A phenylalanine on a β-strand, flanked by a tyrosine, a histidine and other aromatic side chains, marked the binding site on this cold-shock protein from Alphaproteobacteria. The starting design, a 74-residue minibinder, laid its first and third helices across these rings. All structures and binding effects here were computed, and experiments might show otherwise.

Target sequence: MITGTVKLFHSSKGYGFIRRDTGGRDVFVHHSAVQIAGLTDLRKGQKLSFEIFDNQGKLAAKNLRIHGVLENPSQDSSTSSGETQHARCEMSPKIVERTEVKRTPITRTALEAALAEAVRARDTQCEGLVGIIVERVNPAPPGGTNWSVKGVKYGKAERDRCDIALSACVEQMQREFEVSG

Starting binder: SGSSEDDEEAIRFVMDMMDSMRRRAKRQGKYSPELRRHLRKVRRIYKKDPKSPELLDAAMALYKYYFNTVLKNQ

Co-folded model of the target and the binder:
């Protein structure tokens, strides 16, 4: 597992490059690796970890992980959520304040999966949770979140425990992620 | 930086990997007709015009197919 920083990403063209923390050649990243990680986009300056495929000095990234607070819930490690579904932006604004440093873009489906795993990880009585449904909302006030929870499929999970865990997860993840698309 | 320089670097990266893509796909039994069509398309466009605006799109489509069929499922 290697760490680095996004050097550039052209989302409309489907590629980018990552600068390794250890130095050396930049690492190519295709949008497919970003999508499988549950992200819509990468932003210049984002810190991440990844695996390298080395084909005779031609380096490409896979298994991307954006560094984020919810990657390591109180249950330890990223066991329940899968390794590539959480993202955290590094705060590195330059001359223009943009939400890209504050919030990482994520697809609705990936966000729903990450929320469900985070809730299950917080409390053993939440492990029966079936799923969470997210909806897009207009930010209010400016700079606010663009999503909220529309519904919860509790399944066998204990409802009150899940509601408490979900409230904590949503509060944190609304600061870190925005729904793309 | 012009996006044209970034595009040329990305195209070169993919094109330099094409032999490796073919060899790895063959070793895994994944050298499909679709992968061959993608490889041939990139070669054809490059041979006709290395500055073709279609070249980047063809290279990215090749890599997308290769990633999803050969790399991702390792």
């Amino acid at each position: 597992m290697i760490t680095g920083t996004v050097k550039l990403f052209h989302s409309s063209k489907g590629y980018g490059f990552i600068r390794r923390d250890t130095g050396g050649r930049d690492v190519f990243v295709h949008h497919s690796a970003v999508q499988i990680a549950g992200l819509t986009d990468l932003r210049k300056g984002q810190k991440l970890s990844f695996e390298i495929f080395d084909n005779q000095g031609k380096l490409a990234a896979k298994n991307l992980r954006i560094h984020g607070v919810l990657e390591n819930p109180s249950q330890d490690s990223s066991t329940s959520s899968g390794e590539t579904q959480h993202a955290r932006c590094e705060m590195s604004p330059k001359i223009v304040e943009r939400t890209e440093v504050k919030r990482t873009p994520i697809t609705r489906t990936a966000l729903e999966a990450a929320l469900a795993e985070a809730v299950r990880a917080r409390d053993t009585q939440c492990e029966g949770l079936v799923g969470i449904i997210v909806e897009r909302v207009n930010p209010a006030p400016p700079g606010g979140t663009n999503w909220s929870v529309k519904g919860v499929k509790y399944g066998k999970a204990e409802r009150d425990r899940c509601d408490i865990a979900l409230s904590a997860c949503v509060e944190q993840m609304q600061r870190e992620f925005e729904v793309s698309g | 930086s012009g996006s044209s320089e970034d595009d040329e670097e990305a195209i070169r990266f993919v094109m330099d990997m094409m032999d490796s893509m073919r060899r790895r796909a063959k070793r895994q039994g994944k050298y499909s007709p679709e992968l061959r069509r993608h490889l041939r398309k990139v070669r054809r466009i490059y041979k006709k015009d290395p500055k073709s605006p279609e070249l980047l799109d063809a290279a990215m489509a090749l890599y997308k197919y290769y990633f999803n069929t050969v790399l991702k499922n390792q």

Each mutant was made from the baseline, the best design up to that point, and compared with it. Mutations are always in the binder, and target residues are identified as such.

## Mutant 1: V14M/L56F

V14, in helix 1, grazed target F28, while L56, in helix 3, packed against target K13 and Y15. Predicted affinity was far lower, and the starting design remained the baseline. M14 reached target F28 and F56 kept the leucine's partners, but binder M60 lost F28 and binder K64 lost target H30. The extra bulk may have disturbed neighboring packing.

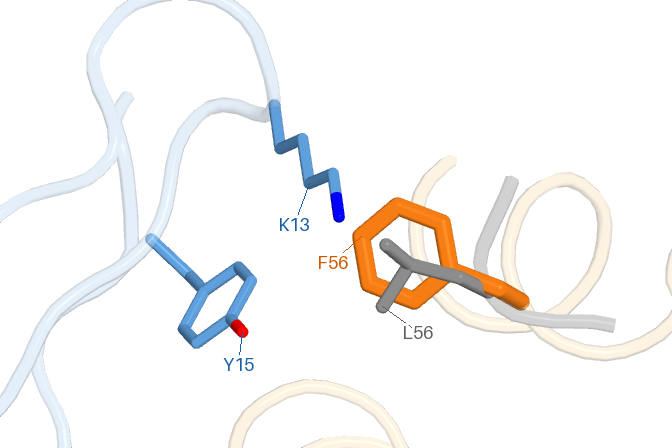
L56F beside target K13 and Y15, with the old side chain gray, the new one orange and target residues blue. Dashes in these pictures mark polar contacts in a single prediction; the text goes by what most predictions agree on, which may be fewer bonds.

## Mutant 2: M60W/L71F

In helix 3, M60 lay against target Y15 and F28 and made a backbone hydrogen bond with target H30; L71 rested on target F53. The pair was predicted to destabilize the complex severely and was dropped. No reliable binding pose emerged. One or both rings may have been too large for space that suited an aliphatic side chain.

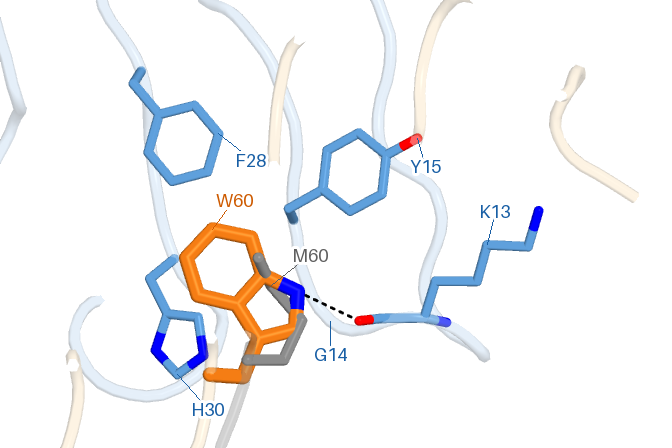
M60W with target K13, G14, Y15, F28 and H30.

## Mutant 3: K41R/Y63W/K64R

K41, in helix 2, had no lasting target contact. In helix 3, Y63 packed against target F28 and H30, and K64 against H30. These mutations were expected to enhance affinity, and the mutant became the baseline.

W63 kept the tyrosine's partners and added target A60, R64 stayed on H30, and R41 remained unengaged. Binder M17 gained target F53, although M60 lost its backbone hydrogen bond. The broader indole ring plausibly covered the aromatic patch better, but its effect was not isolated.

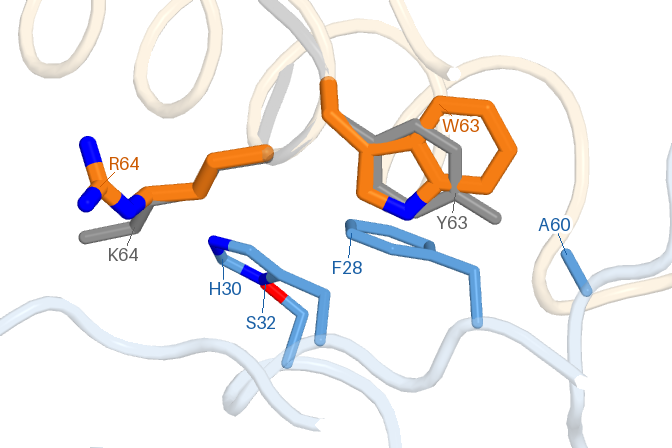
Y63W and K64R with target F28, H30, S32 and A60.

## Mutant 4: M17V/S20Q/Y66M

In helix 1, M17 touched target F53, N55 and K58, and S20 hydrogen-bonded to N55. Y66, in helix 3, brushed F53. Predicted affinity was essentially unchanged, so the baseline stood. The pose shifted: V17 and M66 lacked contact with target F53, and Q20 traded the hydrogen bond for packing on target N55 and Q56. Losses and gains may have balanced.

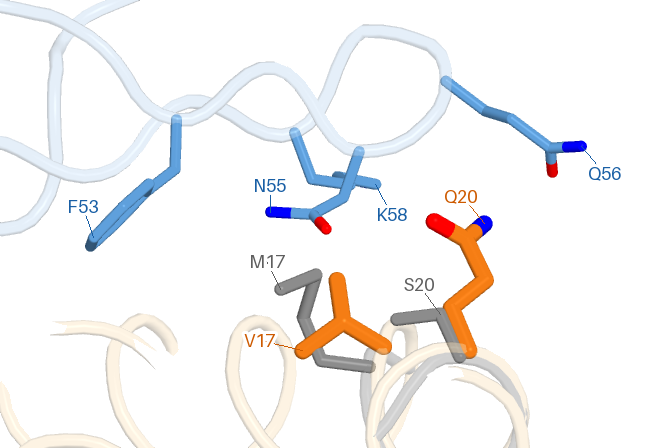
M17V and S20Q with target F53, N55, Q56 and K58.

## Mutant 5: W63R/L71R

W63 covered target F28, H30 and A60, and L71 met target F53. The two arginines were expected to reduce affinity sharply and were discarded. The model could not place this mutant with confidence. Charged groups probably suited these largely nonpolar contacts poorly, since burying a charge costs it its hydration.

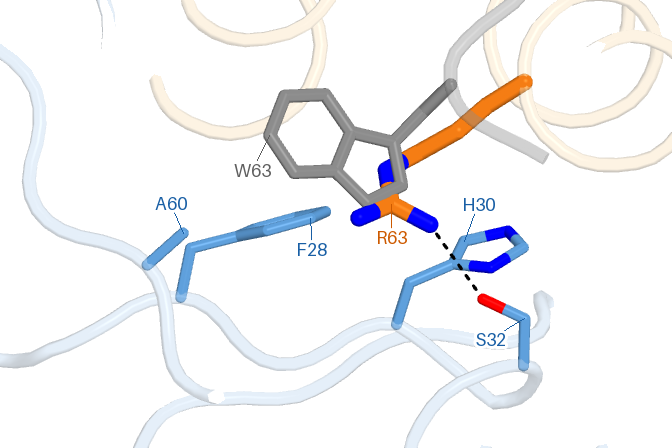
W63R with target F28, H30, S32 and A60.

## Mutant 6: K26R/N68L

K26, in helix 1, had no settled partner, and N68, in helix 3, only skimmed target S32. Predicted affinity was higher, and both mutations were carried forward.

In a shifted pose, R26 hydrogen-bonded to target Y154 and formed a salt bridge with target D163, while L68 packed on target S32 and I36. Binder R22 and Y31 also engaged D163, although R22 came close to the like charge of target R159. Arginine's longer reach toward this acidic helix and leucine's nonpolar surface could both have helped.

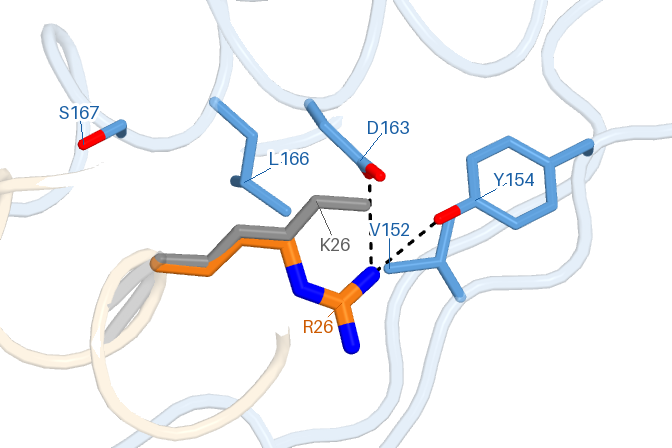
K26R with target V152, Y154, D163, L166 and S167, the old binder superposed on the new pose.

## Mutant 7: F13I/R27N

F13, in helix 1, sat among target F28, K58, L59 and A60. R27, in the same helix, lightly touched target E135, S148, V149, V170 and Q174. The mutant was predicted to destabilize the complex and was set aside.

I13 contacted target F17, F28 and K58 but no longer L59 or A60, and binder F67 lost target I36. N27 made backbone-mediated hydrogen bonds with target S148 and V149, which apparently did not make up for the lost ring.

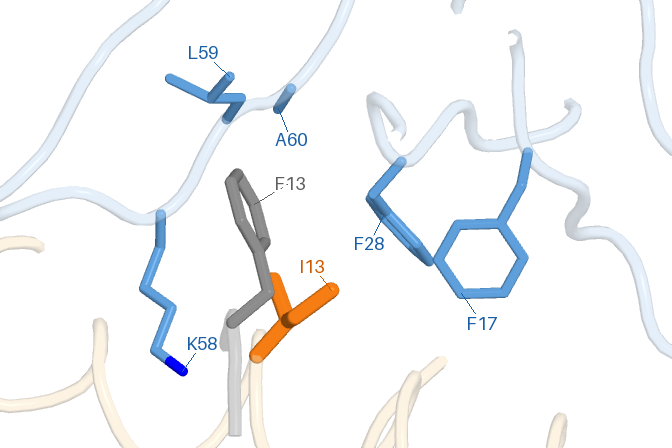
F13I with target F17, F28, K58, L59 and A60.

## Mutant 8: E9Y/R26K/L68N

E9, in helix 1, lay on target F17. R26 bonded to target Y154 and D163, and L68 touched target S32 and I36. Predicted affinity was lower, and the baseline was kept. Y9 still packed on F17, but K26 lost its partners and N68 scarcely reached S32. Binder Y31 also lost a backbone hydrogen bond with target S167. This reversal supported the R26/L68 pair without separating its members.

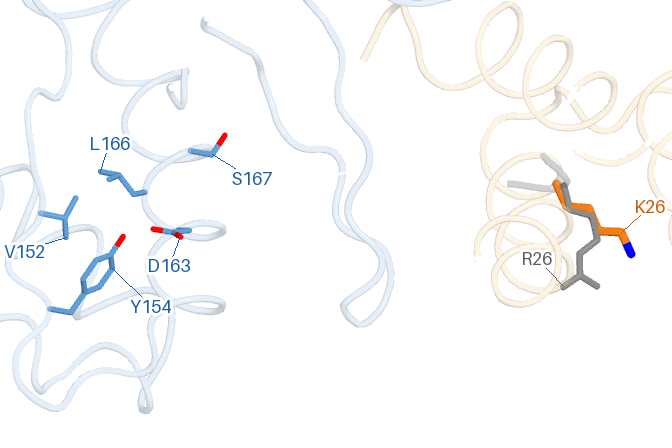
R26K with target V152, Y154, D163, L166 and S167.

## Mutant 9: D57P/Y65H

Neither D57 nor Y65, both in helix 3, had a persistent target contact. Expected affinity hardly moved, and neither mutation was adopted. The new residues also stayed clear of the target, which probably explained the tolerance, even though proline often disrupts helices.

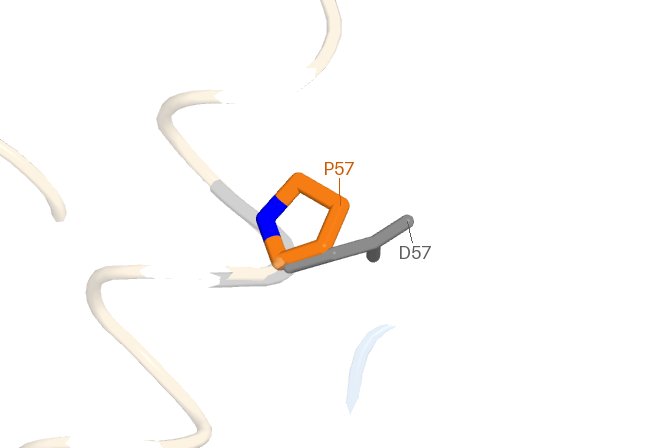
D57P, with no target residue near enough to draw.

## Mutant 10: A10I/F13M/L56Y

A10, in helix 1, and L56 both packed on target Y15, with L56 also touching target K13. F13 occupied its site beside target F28. A large drop in affinity was predicted, and the baseline stayed. With no dependable pose, the cause was uncertain; crowding around Y15 and removal of the F13 ring were both plausible.

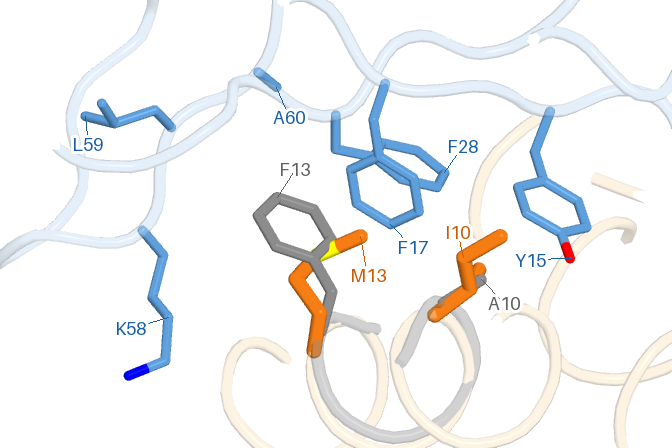
F13M and A10I with target Y15, F17, F28, K58, L59 and A60, the mutant superposed on the earlier pose.

## Mutant 11: L56V/D57P/Y66F

L56 contacted target K13 and Y15, D57 had no regular partner, and Y66 grazed target F53. The complex was predicted to be about as stable as before, leaving the baseline in place. V56 retained only K13, and neither P57 nor F66 engaged the target. The leucine's contact with Y15 thus seemed dispensable.

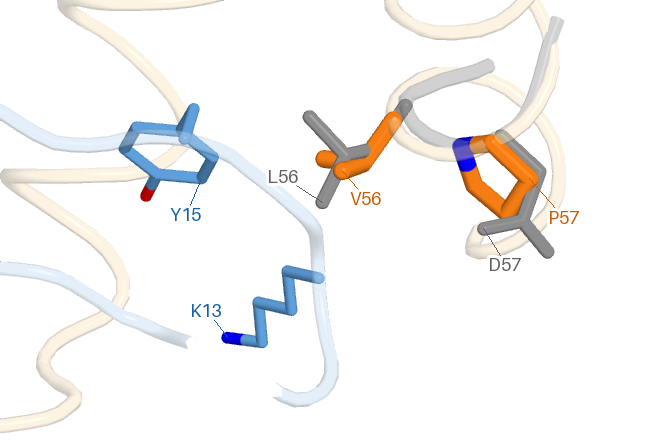
L56V and D57P with target K13 and Y15.

## Mutant 12: L56V/Y66F

The same two mutations, at L56 beside target K13 and Y15 and at Y66 near target F53, were made without the proline. Predicted affinity was comparable to that of the baseline, which was retained. V56 only brushed its neighbors and F66 had no stable contact, suggesting that neither original side chain contributed much.

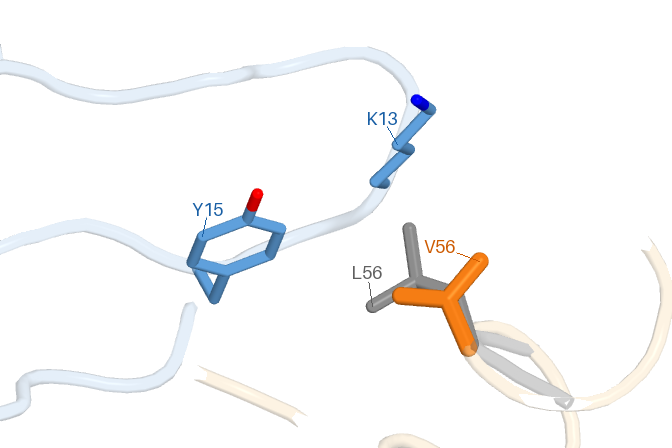
L56V with target K13 and Y15, the old binder superposed on the new pose.

## Mutant 13: L56V/Y65H/Y66F

Here the noncontacting Y65 was replaced along with L56, on target K13 and Y15, and Y66, at the edge of target F53. No appreciable change in affinity was expected, and the mutant was not taken forward. V56 just reached Y15, while H65 and F66 held no contacts. Position 56 appeared to tolerate shrinking, whereas both mutants with a ring there had fared badly.

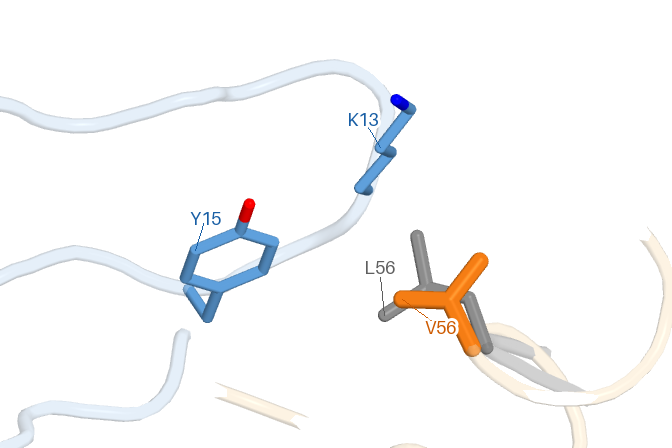
L56V beside target K13 and Y15.

## Mutant 14: F13A/R40Q/R64N

F13 packed on target F28, K58, L59 and A60. R40, in helix 2, formed a salt bridge with target D160, and R64 lay on target H30. The combination was predicted to destabilize the complex greatly and was rejected.

A13 kept only F28, Q40 barely reached D160, and N64 still touched H30. Binder S20 also lost its hydrogen bond to target N55. The vacated space and the missing charge pair were likely contributors.

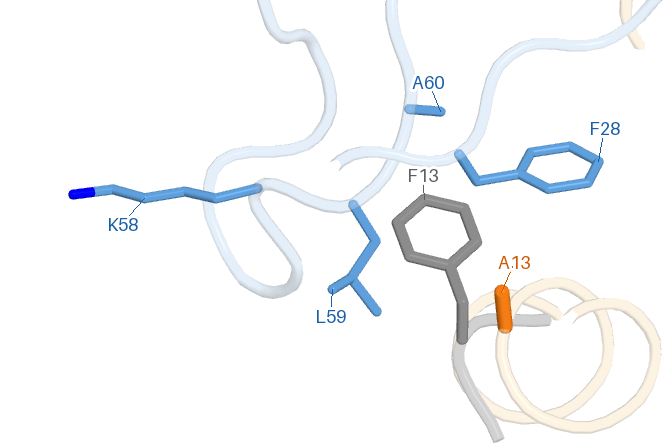
F13A with target F28, K58, L59 and A60.

## Mutant 15: D7Q/R26E/W63I

D7, in helix 1, formed a salt bridge with target K13 and hydrogen-bonded to target Y15. R26 bonded to target Y154 and D163, and W63 covered target F28, H30 and A60. Predicted affinity was much lower, so the baseline held. No trustworthy pose was found. Neutralizing D7, setting an acid opposite D163 and removing the indole could each have been costly.

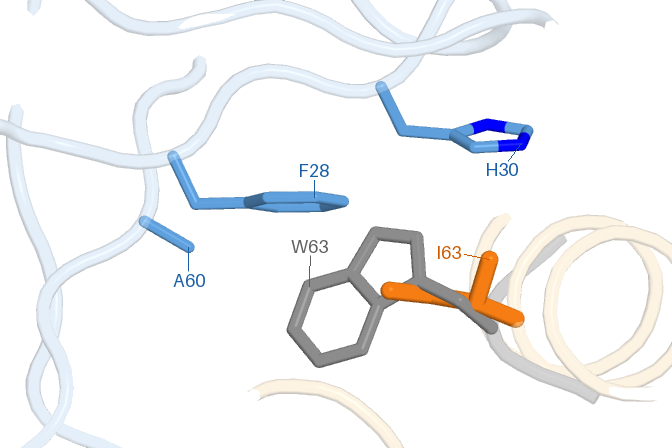
W63I with target F28, H30 and A60.

## Mutant 16: R22E/R27H/F67I

R22, in helix 1, formed salt bridges with target D160 and D163 near target R159, and R27 made only glancing contacts. F67, in helix 3, packed on target S32, A33, I36 and K62. These mutations were expected to reduce affinity greatly and were not kept.

The pose moved, E22 and H27 had no steady partners, and I67 merely skimmed S32 and I36. Binder Y31 lost target D163, I164 and S167. Repulsion from the aspartates and poorer packing at position 67 may both have contributed.

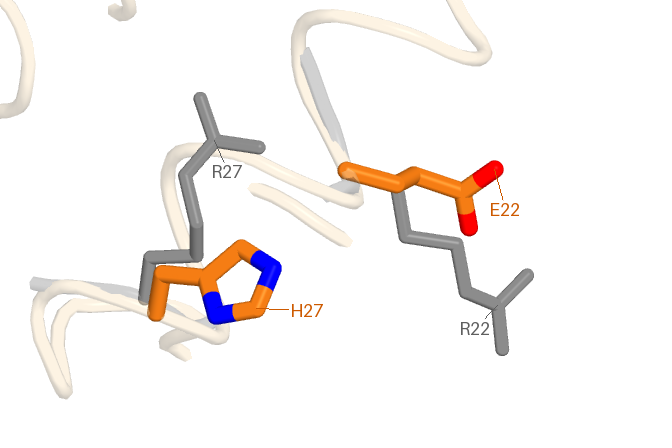
R27H and R22E, the old binder superposed on the new pose, with no target residue near enough to draw.

## What the predictions favored

The best design overall was mutant 6, which carried K26R/K41R/Y63W/K64R/N68L. It had a confidently modelled interface and higher predicted affinity than the starting design.

Final binder: SGSSEDDEEAIRFVMDMMDSMRRRARRQGKYSPELRRHLRRVRRIYKKDPKSPELLDAAMALWRYYFLTVLKNQ

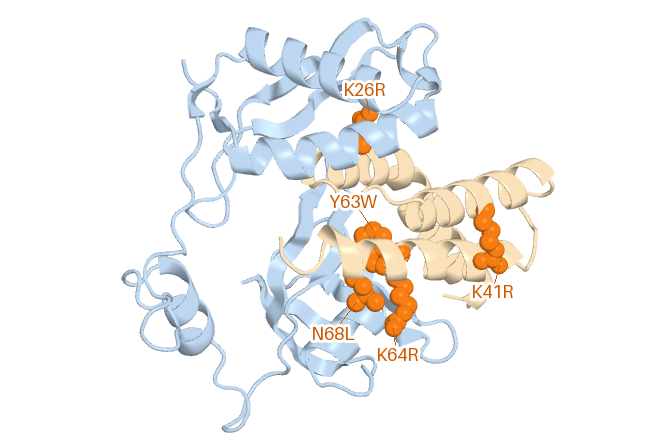
The final complex, with the target pale blue, the binder pale orange and side chains that differ from the start as orange spheres.

Because mutations always came in groups, preferences at single positions remained inferences. On the target's strands, the predictions favored large aromatics at binder positions 13 and 63, both against target F28, with methionine at 60 and leucine at 71. Binder F67 and L68 supplied nonpolar packing around target S32 and I36. Charges were best kept complementary: binder D7 beside target K13, and arginines at 22, 26, 36 and 40 facing target D160 and D163.

Binder positions 57, 65 and 66 tolerated the changes tried, and 56 accepted leucine or valine. The predictions argued against added bulk around target Y15, loss of the rings at binder positions 13, 63 or 67, arginine at 63 and 71, and acidic side chains facing the target's aspartates.